The target is NimA, a nitroimidazole reductase of the pyridoxamine 5'-phosphate oxidase superfamily, from Nocardiaceae.

Target sequence: MSEPVTHPGGEPLSEDRCWEHLATSNLGRLIVVVEGRPEVFPVNYAVGDRTVVFRTGEGDKLAELTVYPNIAFEVDHVDETLAWSVVLHGRARTLTHYDEIQRAEELDLHAWAPGEKYNFVVIEPADLTGRRFTRTPA

Starting binder, 68 residues: MVEDMTPREQAEYIVKLAEEYIERHKELGKNNPKVRYARVLYYRAKQYLEHGPGVEDYFPRYIKFLEQ

This is the structural model for those sequences.
């Protein structure tokens, strides 16, 4: 078997593979741009039905707005055998209705968040891109 | 009436109503979906009082839920 083809920036991931990788992690970074200013929020998330959901708590500025229309969300992972990253673009919105909140409660986010955080934000994707590096044994 | 209240007054009222709702329904357990929702509404009102605007447009709807 020949040596694998090297890719300086890693192998691109299909959208399905992006979702598969997102489902293996629980920490991401939400980037919100308001009037040209980026804000970055580390969040503990879960994957819903092709969505990303996380809780916000007391004092979180993310809970102050109903909709964030242009956001980016980033997750990455590095261990001894692989590295990957996924960037999602879309919108984020605070869940305001009972039925939405009930469905979000079912995602078992309690295990990932310190203390009680009662608000939910959903990230609704427009697109995903991702890359993966398979580490070569030394 | 709710429509005569400022958003701040509505938030203060929601805090009171949510505490009463939770007590009124405590035999259902803290994990009951409606009890948990009342806790969400409590937090949103508190967040408004401490950090200002966010979801206050929904406060009249929250009041109606909590008054049940």

The target's site includes the stretch from E58 to T66, a strand, loop and helix running from T94 to E105, and nearby R55, Y118, N119 and F120. All structures and binding effects here are computed, and none was measured in a laboratory. Edits always name binder residues, and each trial is compared with the parent, the best design so far.

Trial 1. What do P33L, R36K, Y58H and R61L do? Binder P33 touches target Q102, R36 forms a salt bridge with target E105, and Y58 and R61 lie against target H97.

Prediction: The variant comes out behind, with no reliable placement on the target. Leucine cannot keep arginine's hydrogen bond to target H97, which may contribute.

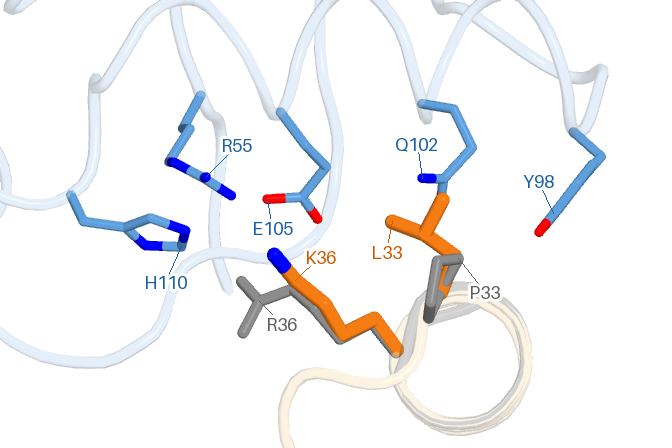
R36K and P33L overlaid on the parent's pose near target Q102 and E105, with old side chains gray, new ones orange and target residues blue. Throughout, dashed lines are the polar contacts of just the one model drawn; some don't hold up in repeat predictions, and the text doesn't count them.

Trial 2. How do Y58F and Y62L fare? Binder Y58 rests on target T96 and H97, and Y62 hydrogen-bonds to the target T96 backbone.

Prediction: Predicted affinity falls and the pose is uncertain. Both edits remove a hydroxyl, possibly a loss beside this polar loop.

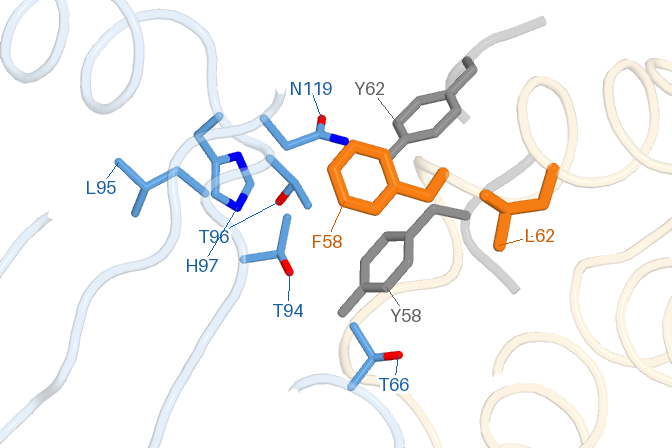
Y58F and Y62L near target T96 and H97.

Trial 3. What follows from R44N, Q47K and H51Y? Binder R44 hydrogen-bonds to target N119 and the L95 backbone, Q47 grazes the target around D60, and H51 has no lasting contact.

Prediction: The set is predicted to impair binding, leaving no dependable pose. Asparagine may be too short to reach the target backbone.

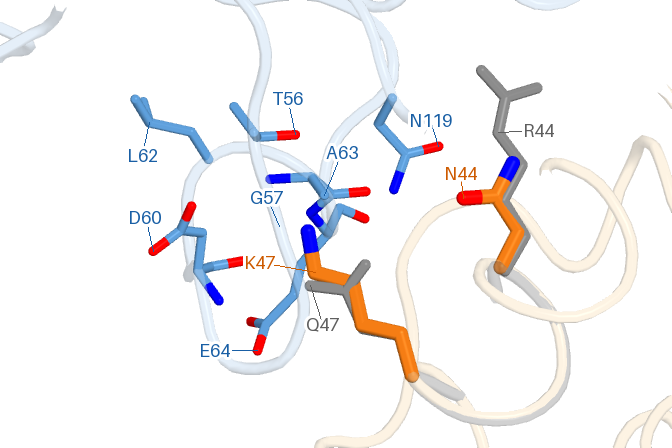
R44N and Q47K overlaid on the parent's pose near target D60 and N119.

Trial 4. What about Y37R, G54N and Y58E? Binder Y37 lies on target Y98 and I101, G54 makes a backbone hydrogen bond with target E64, and Y58 meets target T96 and H97.

Prediction: This design trails the parent and cannot be placed with confidence. Trading two rings for charged side chains plausibly costs packing.

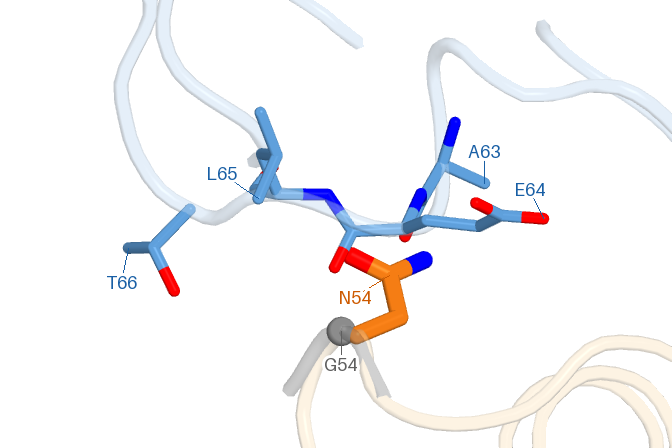
G54N overlaid on the parent's pose near target E64.

Trial 5. Where do Y37R, Y43F, E50D and Y58A lead? The binder's three tyrosines touch target Y98 and I101, E58 and N119, and T96 and H97, respectively. Binder E50 has no steady partner.

Prediction: Predicted affinity drops, and the binding mode is unresolved. Y37R again removes a ring from a hydrophobic patch, though its share is unknown.

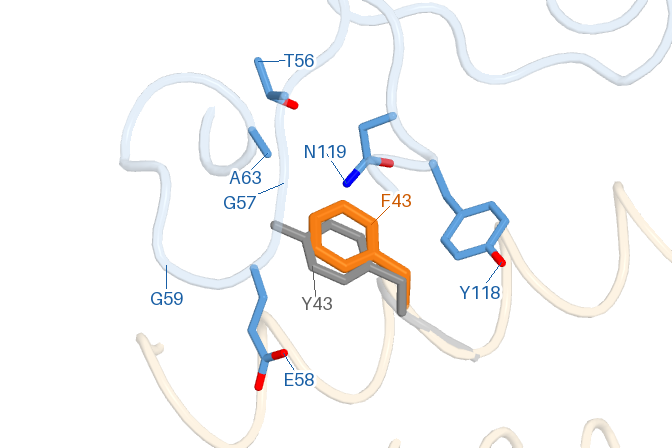
Y43F overlaid on the parent's pose near target E58 and N119.

Trial 6. What happens with K34Y and P53R? Binder K34 leans on target Y98, and P53 only brushes target E64.

Prediction: The pair comes out behind, without a trustworthy pose. The old contacts do not explain why.

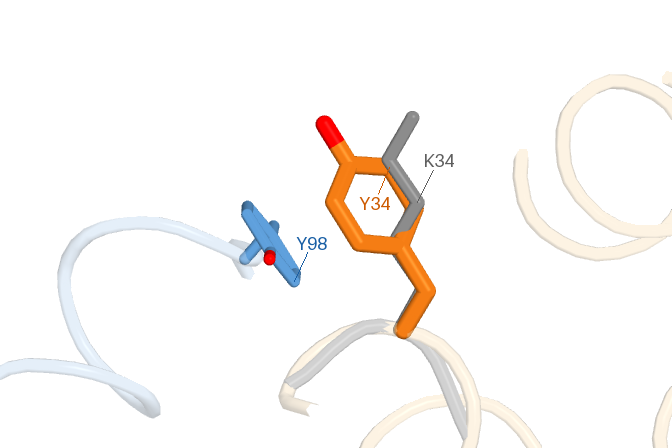
K34Y overlaid on the parent's pose beside target Y98.

Trial 7. How does the binder respond to P33G, R36K, R39D and R44Y? P33 touches target Q102, while the three arginines bond to target E105, Y118, and L95 and N119, respectively.

Prediction: Binding is predicted to weaken, and no clear pose emerges. Losing three arginines may dismantle too much of the polar network.

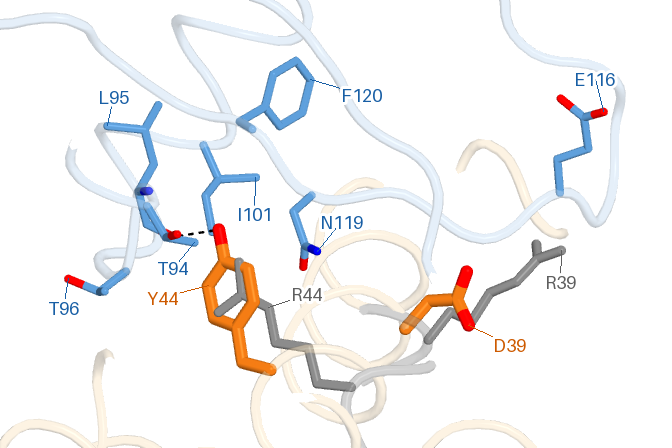
R44Y and R39D near target L95, E116 and N119.

Trial 8. What is the effect of E50P and P53L? Binder E50 holds no steady contact, and P53 is just within reach of target E64.

Prediction: The variant falls behind, its placement uncertain. A proline inside helix 2 could distort the binder itself.

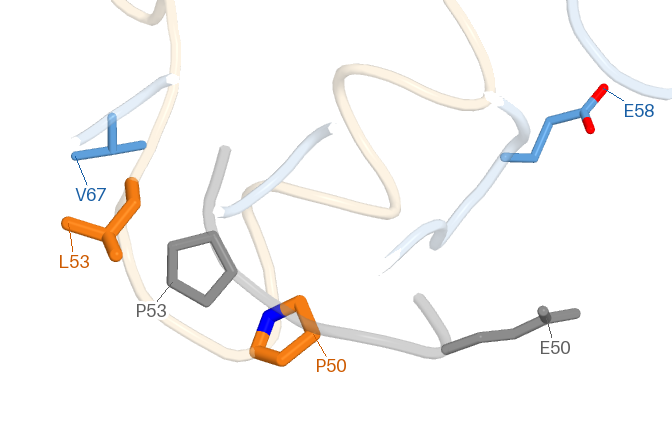
P53L and E50P near target E58 and V67.

Trial 9. What do Y43H, Y58T and R61M bring? Binder Y43 touches target E58 and N119, Y58 covers target T96 and H97, and R61 hydrogen-bonds to target H97.

Prediction: Predicted affinity rises, and this design becomes the parent. Binder H43 hydrogen-bonds to target Y118, T58 keeps contact with target T96, and M61 lies across target T96 and H97. Binder Y37 also reaches target H97. Smaller side chains may let the helices settle closer, but no edit is isolated.

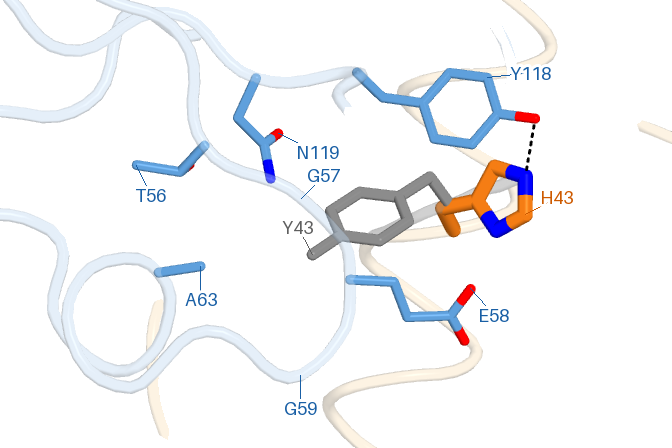
Y43H near target E58, Y118 and N119.

Trial 10. How do R39K, V40I, H51Y and T58H fare? Binder R39 and V40 rest on target Y118, T58 touches target T96, and H51 has no regular partner.

Prediction: The variant comes out ahead, and all four edits carry forward. The old partners remain, while binder I40 adds target I101 and Y51 reaches target G59. The extra packing may outweigh binder R44's lost hydrogen bond to target L95. H51Y and histidine at 58 both appeared in losing sets, so a group's result need not describe each member.

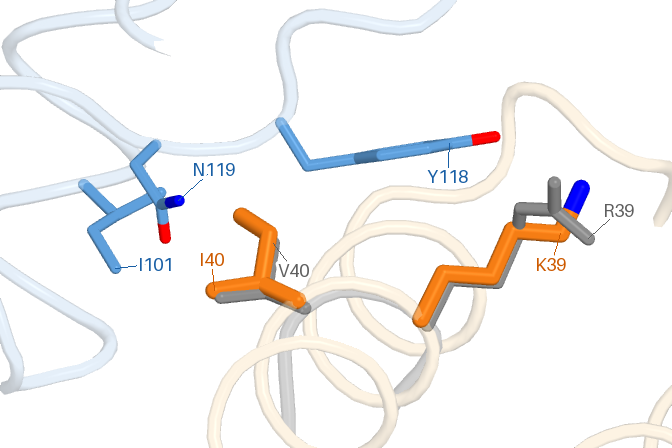
V40I and R39K near target I101 and Y118.

Trial 11. What comes of K34R, R36I, K39N and K46P? Binder K34 touches target Y98, R36 pairs with target E105, K39 rests on target Y118, and K46 grazes target E58.

Prediction: Predicted affinity falls sharply, with no reliable pose. Removing the salt bridge and putting proline in the helix are both plausible causes.

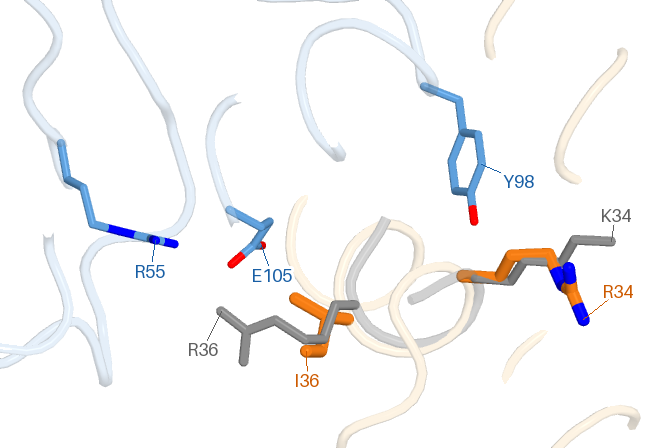
R36I and K34R overlaid on the parent's pose near target R55, Y98 and E105.

Trial 12. What about R44Q and D57E? Binder R44 now lies against target T94, and D57 has no steady contact.

Prediction: The pair is predicted to improve binding greatly and gives the new parent. Binder Q44 restores the hydrogen bond to the target L95 backbone, while E57 still has no partner. Binder I40 gains target F120, Q47 trades target A63 for L62, and Y51 gains target D60, although P33 loses contact with target Y98 and Q102. The shorter, neutral glutamine probably fits better, but it is not tested alone.

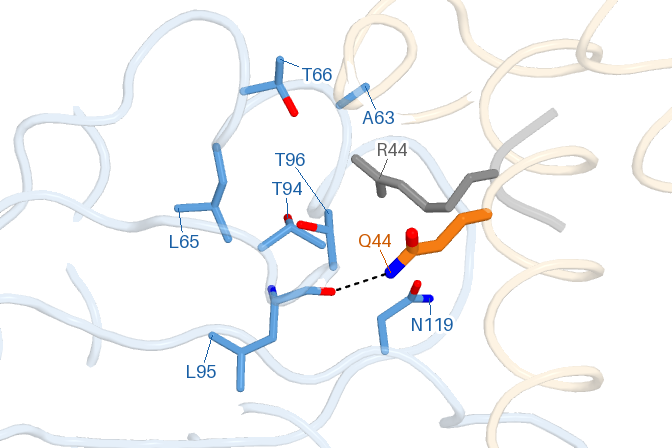
R44Q near target T94, L95 and T96.

Trial 13. What follows from R36H, I40E and P53D? Binder R36 pairs with target E105, I40 nestles among target I101, Y118 and F120, and P53 skims target T66.

Prediction: The design comes out far behind and has no convincing pose. A charge in that hydrophobic cluster is probably costly, as may be the loss of the arginine.

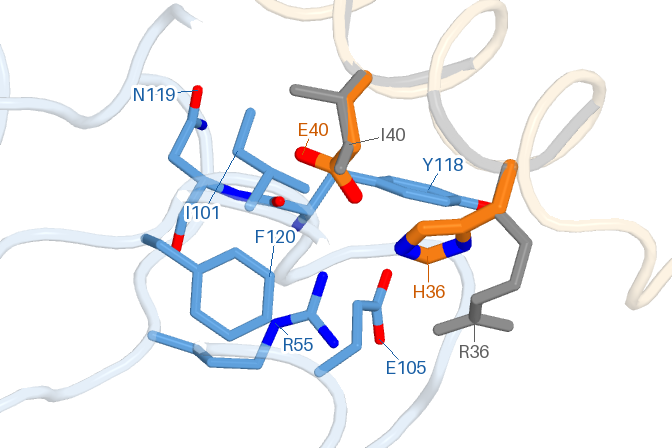
I40E and R36H overlaid on the parent's pose near target I101, E105, Y118 and F120.

Trial 14. Where do H43E, Q44V and Y51T lead? Binder H43 hydrogen-bonds to target E58, Q44 bonds to the target L95 backbone, and Y51 covers target E58, G59 and D60.

Prediction: Binding is predicted to suffer badly, and the pose is undetermined. Glutamate may repel target E58, and valine's side chain cannot hydrogen-bond.

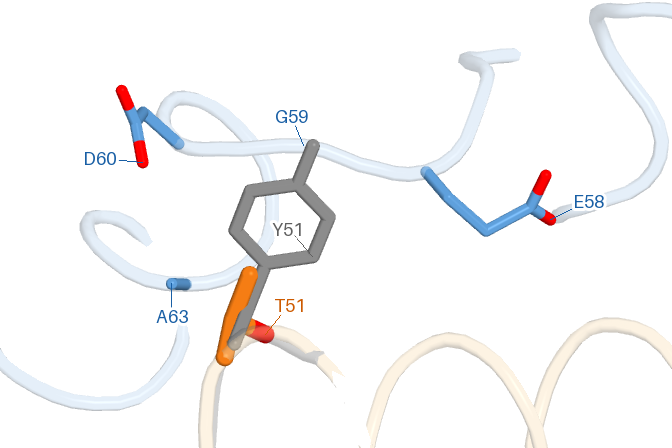
Y51T overlaid on the parent's pose near target E58, G59 and D60.

Trial 15. What do Y51L, V55N and Y62T do? Binder Y51 spans target E58 to D60, V55 touches target T94 and T96, and Y62 rests on target T96.

Prediction: Predicted affinity drops steeply. Binder L51 and T62 lose steady contact, and N55 only skims the surface. A new hydrogen bond from binder Q44 to target N119 apparently cannot replace that packing.

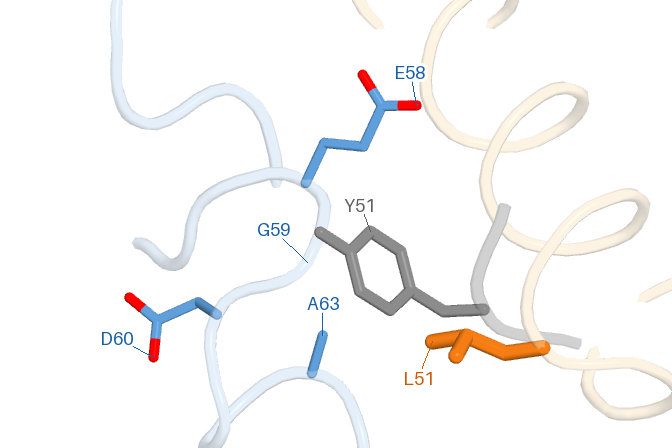
Y51L near target E58, G59 and D60.

Trial 16. How do I40T, H43Y, Q47F and Y62H fare? Binder I40 sits among target I101, Y118 and F120, H43 and Q47 hydrogen-bond to target E58 and the G59 backbone, respectively, and Y62 touches target T96.

Prediction: The variant comes out behind. Binder T40 and H62 gain hydrogen bonds to target Y118 and T96, but the bonds to target E58 and G59 vanish. Binder T40 also misses target I101 and F120, and Y51 loses target E58 and D60. These losses seem to dominate.

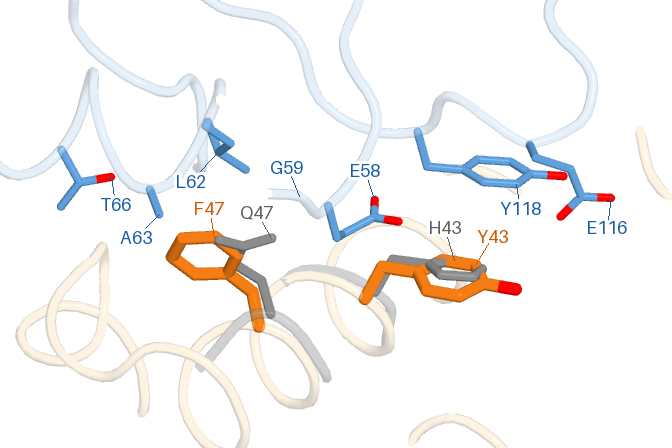
Q47F and H43Y near target E58, L62, A63 and Y118.

Trial 17. What happens with I40F, Q44N, Y51I and Y62H? Binder I40 meets target I101, Y118 and F120, Q44 bonds to target L95, Y51 covers target E58 to D60, and Y62 touches target T96.

Prediction: The set is predicted to impair binding severely. Binder F40 gains target T96 and N119 but loses F120, N44 bonds to target N119 instead of L95, and I51 keeps only target G59. Binder H62 bonds to the target T96 backbone. Side-chain shape and reach seem to matter more than simply adding partners.

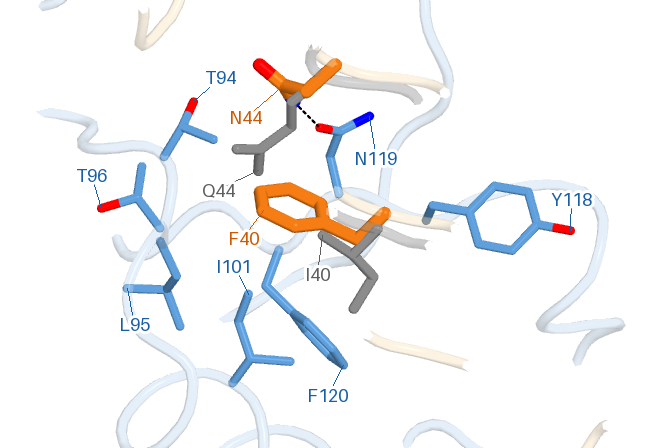
I40F and Q44N near target L95, N119 and F120.

Trial 18. What is the effect of Y37L, H43Y, Q44L and M61S? Binder Y37 hydrogen-bonds to the backbone of target T96 and Y98, H43 to target E58, and Q44 to target L95. Binder M61 lies on target T96 and H97.

Prediction: Predicted affinity falls a long way, with no credible pose. Neither leucine can supply the side-chain hydrogen bonds it replaces, a likely contributor.

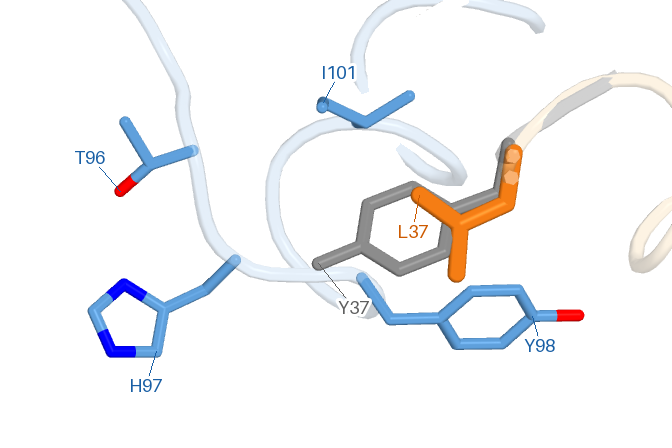
Y37L overlaid on the parent's pose near target T96, H97, Y98 and I101.

The best design comes from trial 12 and carries R39K, V40I, Y43H, R44Q, H51Y, D57E, Y58H and R61M. Its interface is modelled with confidence, and its predicted binding is far better than the starting binder's.

Final sequence: MVEDMTPREQAEYIVKLAEEYIERHKELGKNNPKVRYAKILYHQAKQYLEYGPGVEEHFPMYIKFLEQ

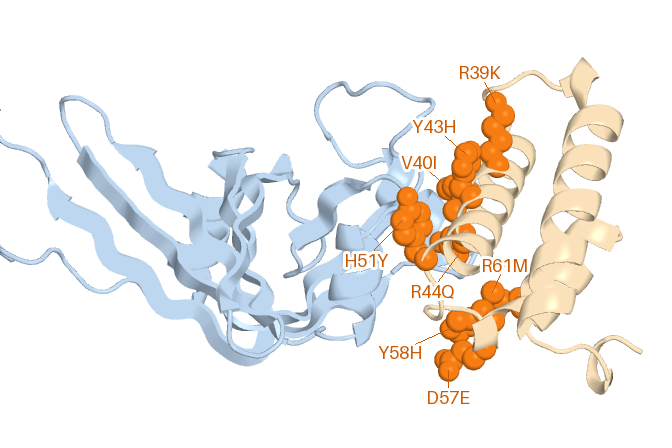
The final complex, with the target pale blue, the binder pale orange and side chains that differ from the start as orange spheres.

The predictions favor a binder whose helix 2 carries most of the interface, though grouped edits leave each preference an inference. Position 40 suits a branched hydrophobe, isoleucine, against target I101, Y118 and F120. Tyrosine at 37 both packs and bonds along target T96 to I101, and arginine at 36 pairs with target E105 despite nearby target R55. Histidine at 43 and glutamines at 44 and 47 supply hydrogen bonds to target E58 and the L95 and G59 backbones. Tyrosine at 51 covers target E58 to D60, while binder V55, H58, M61 and Y62 pack around target T96.

The predictions argue against prolines inside helix 2, acidic side chains at 40 or 43, smaller replacements for the tyrosines at 37, 51 and 62, and giving up packing for extra hydrogen bonds.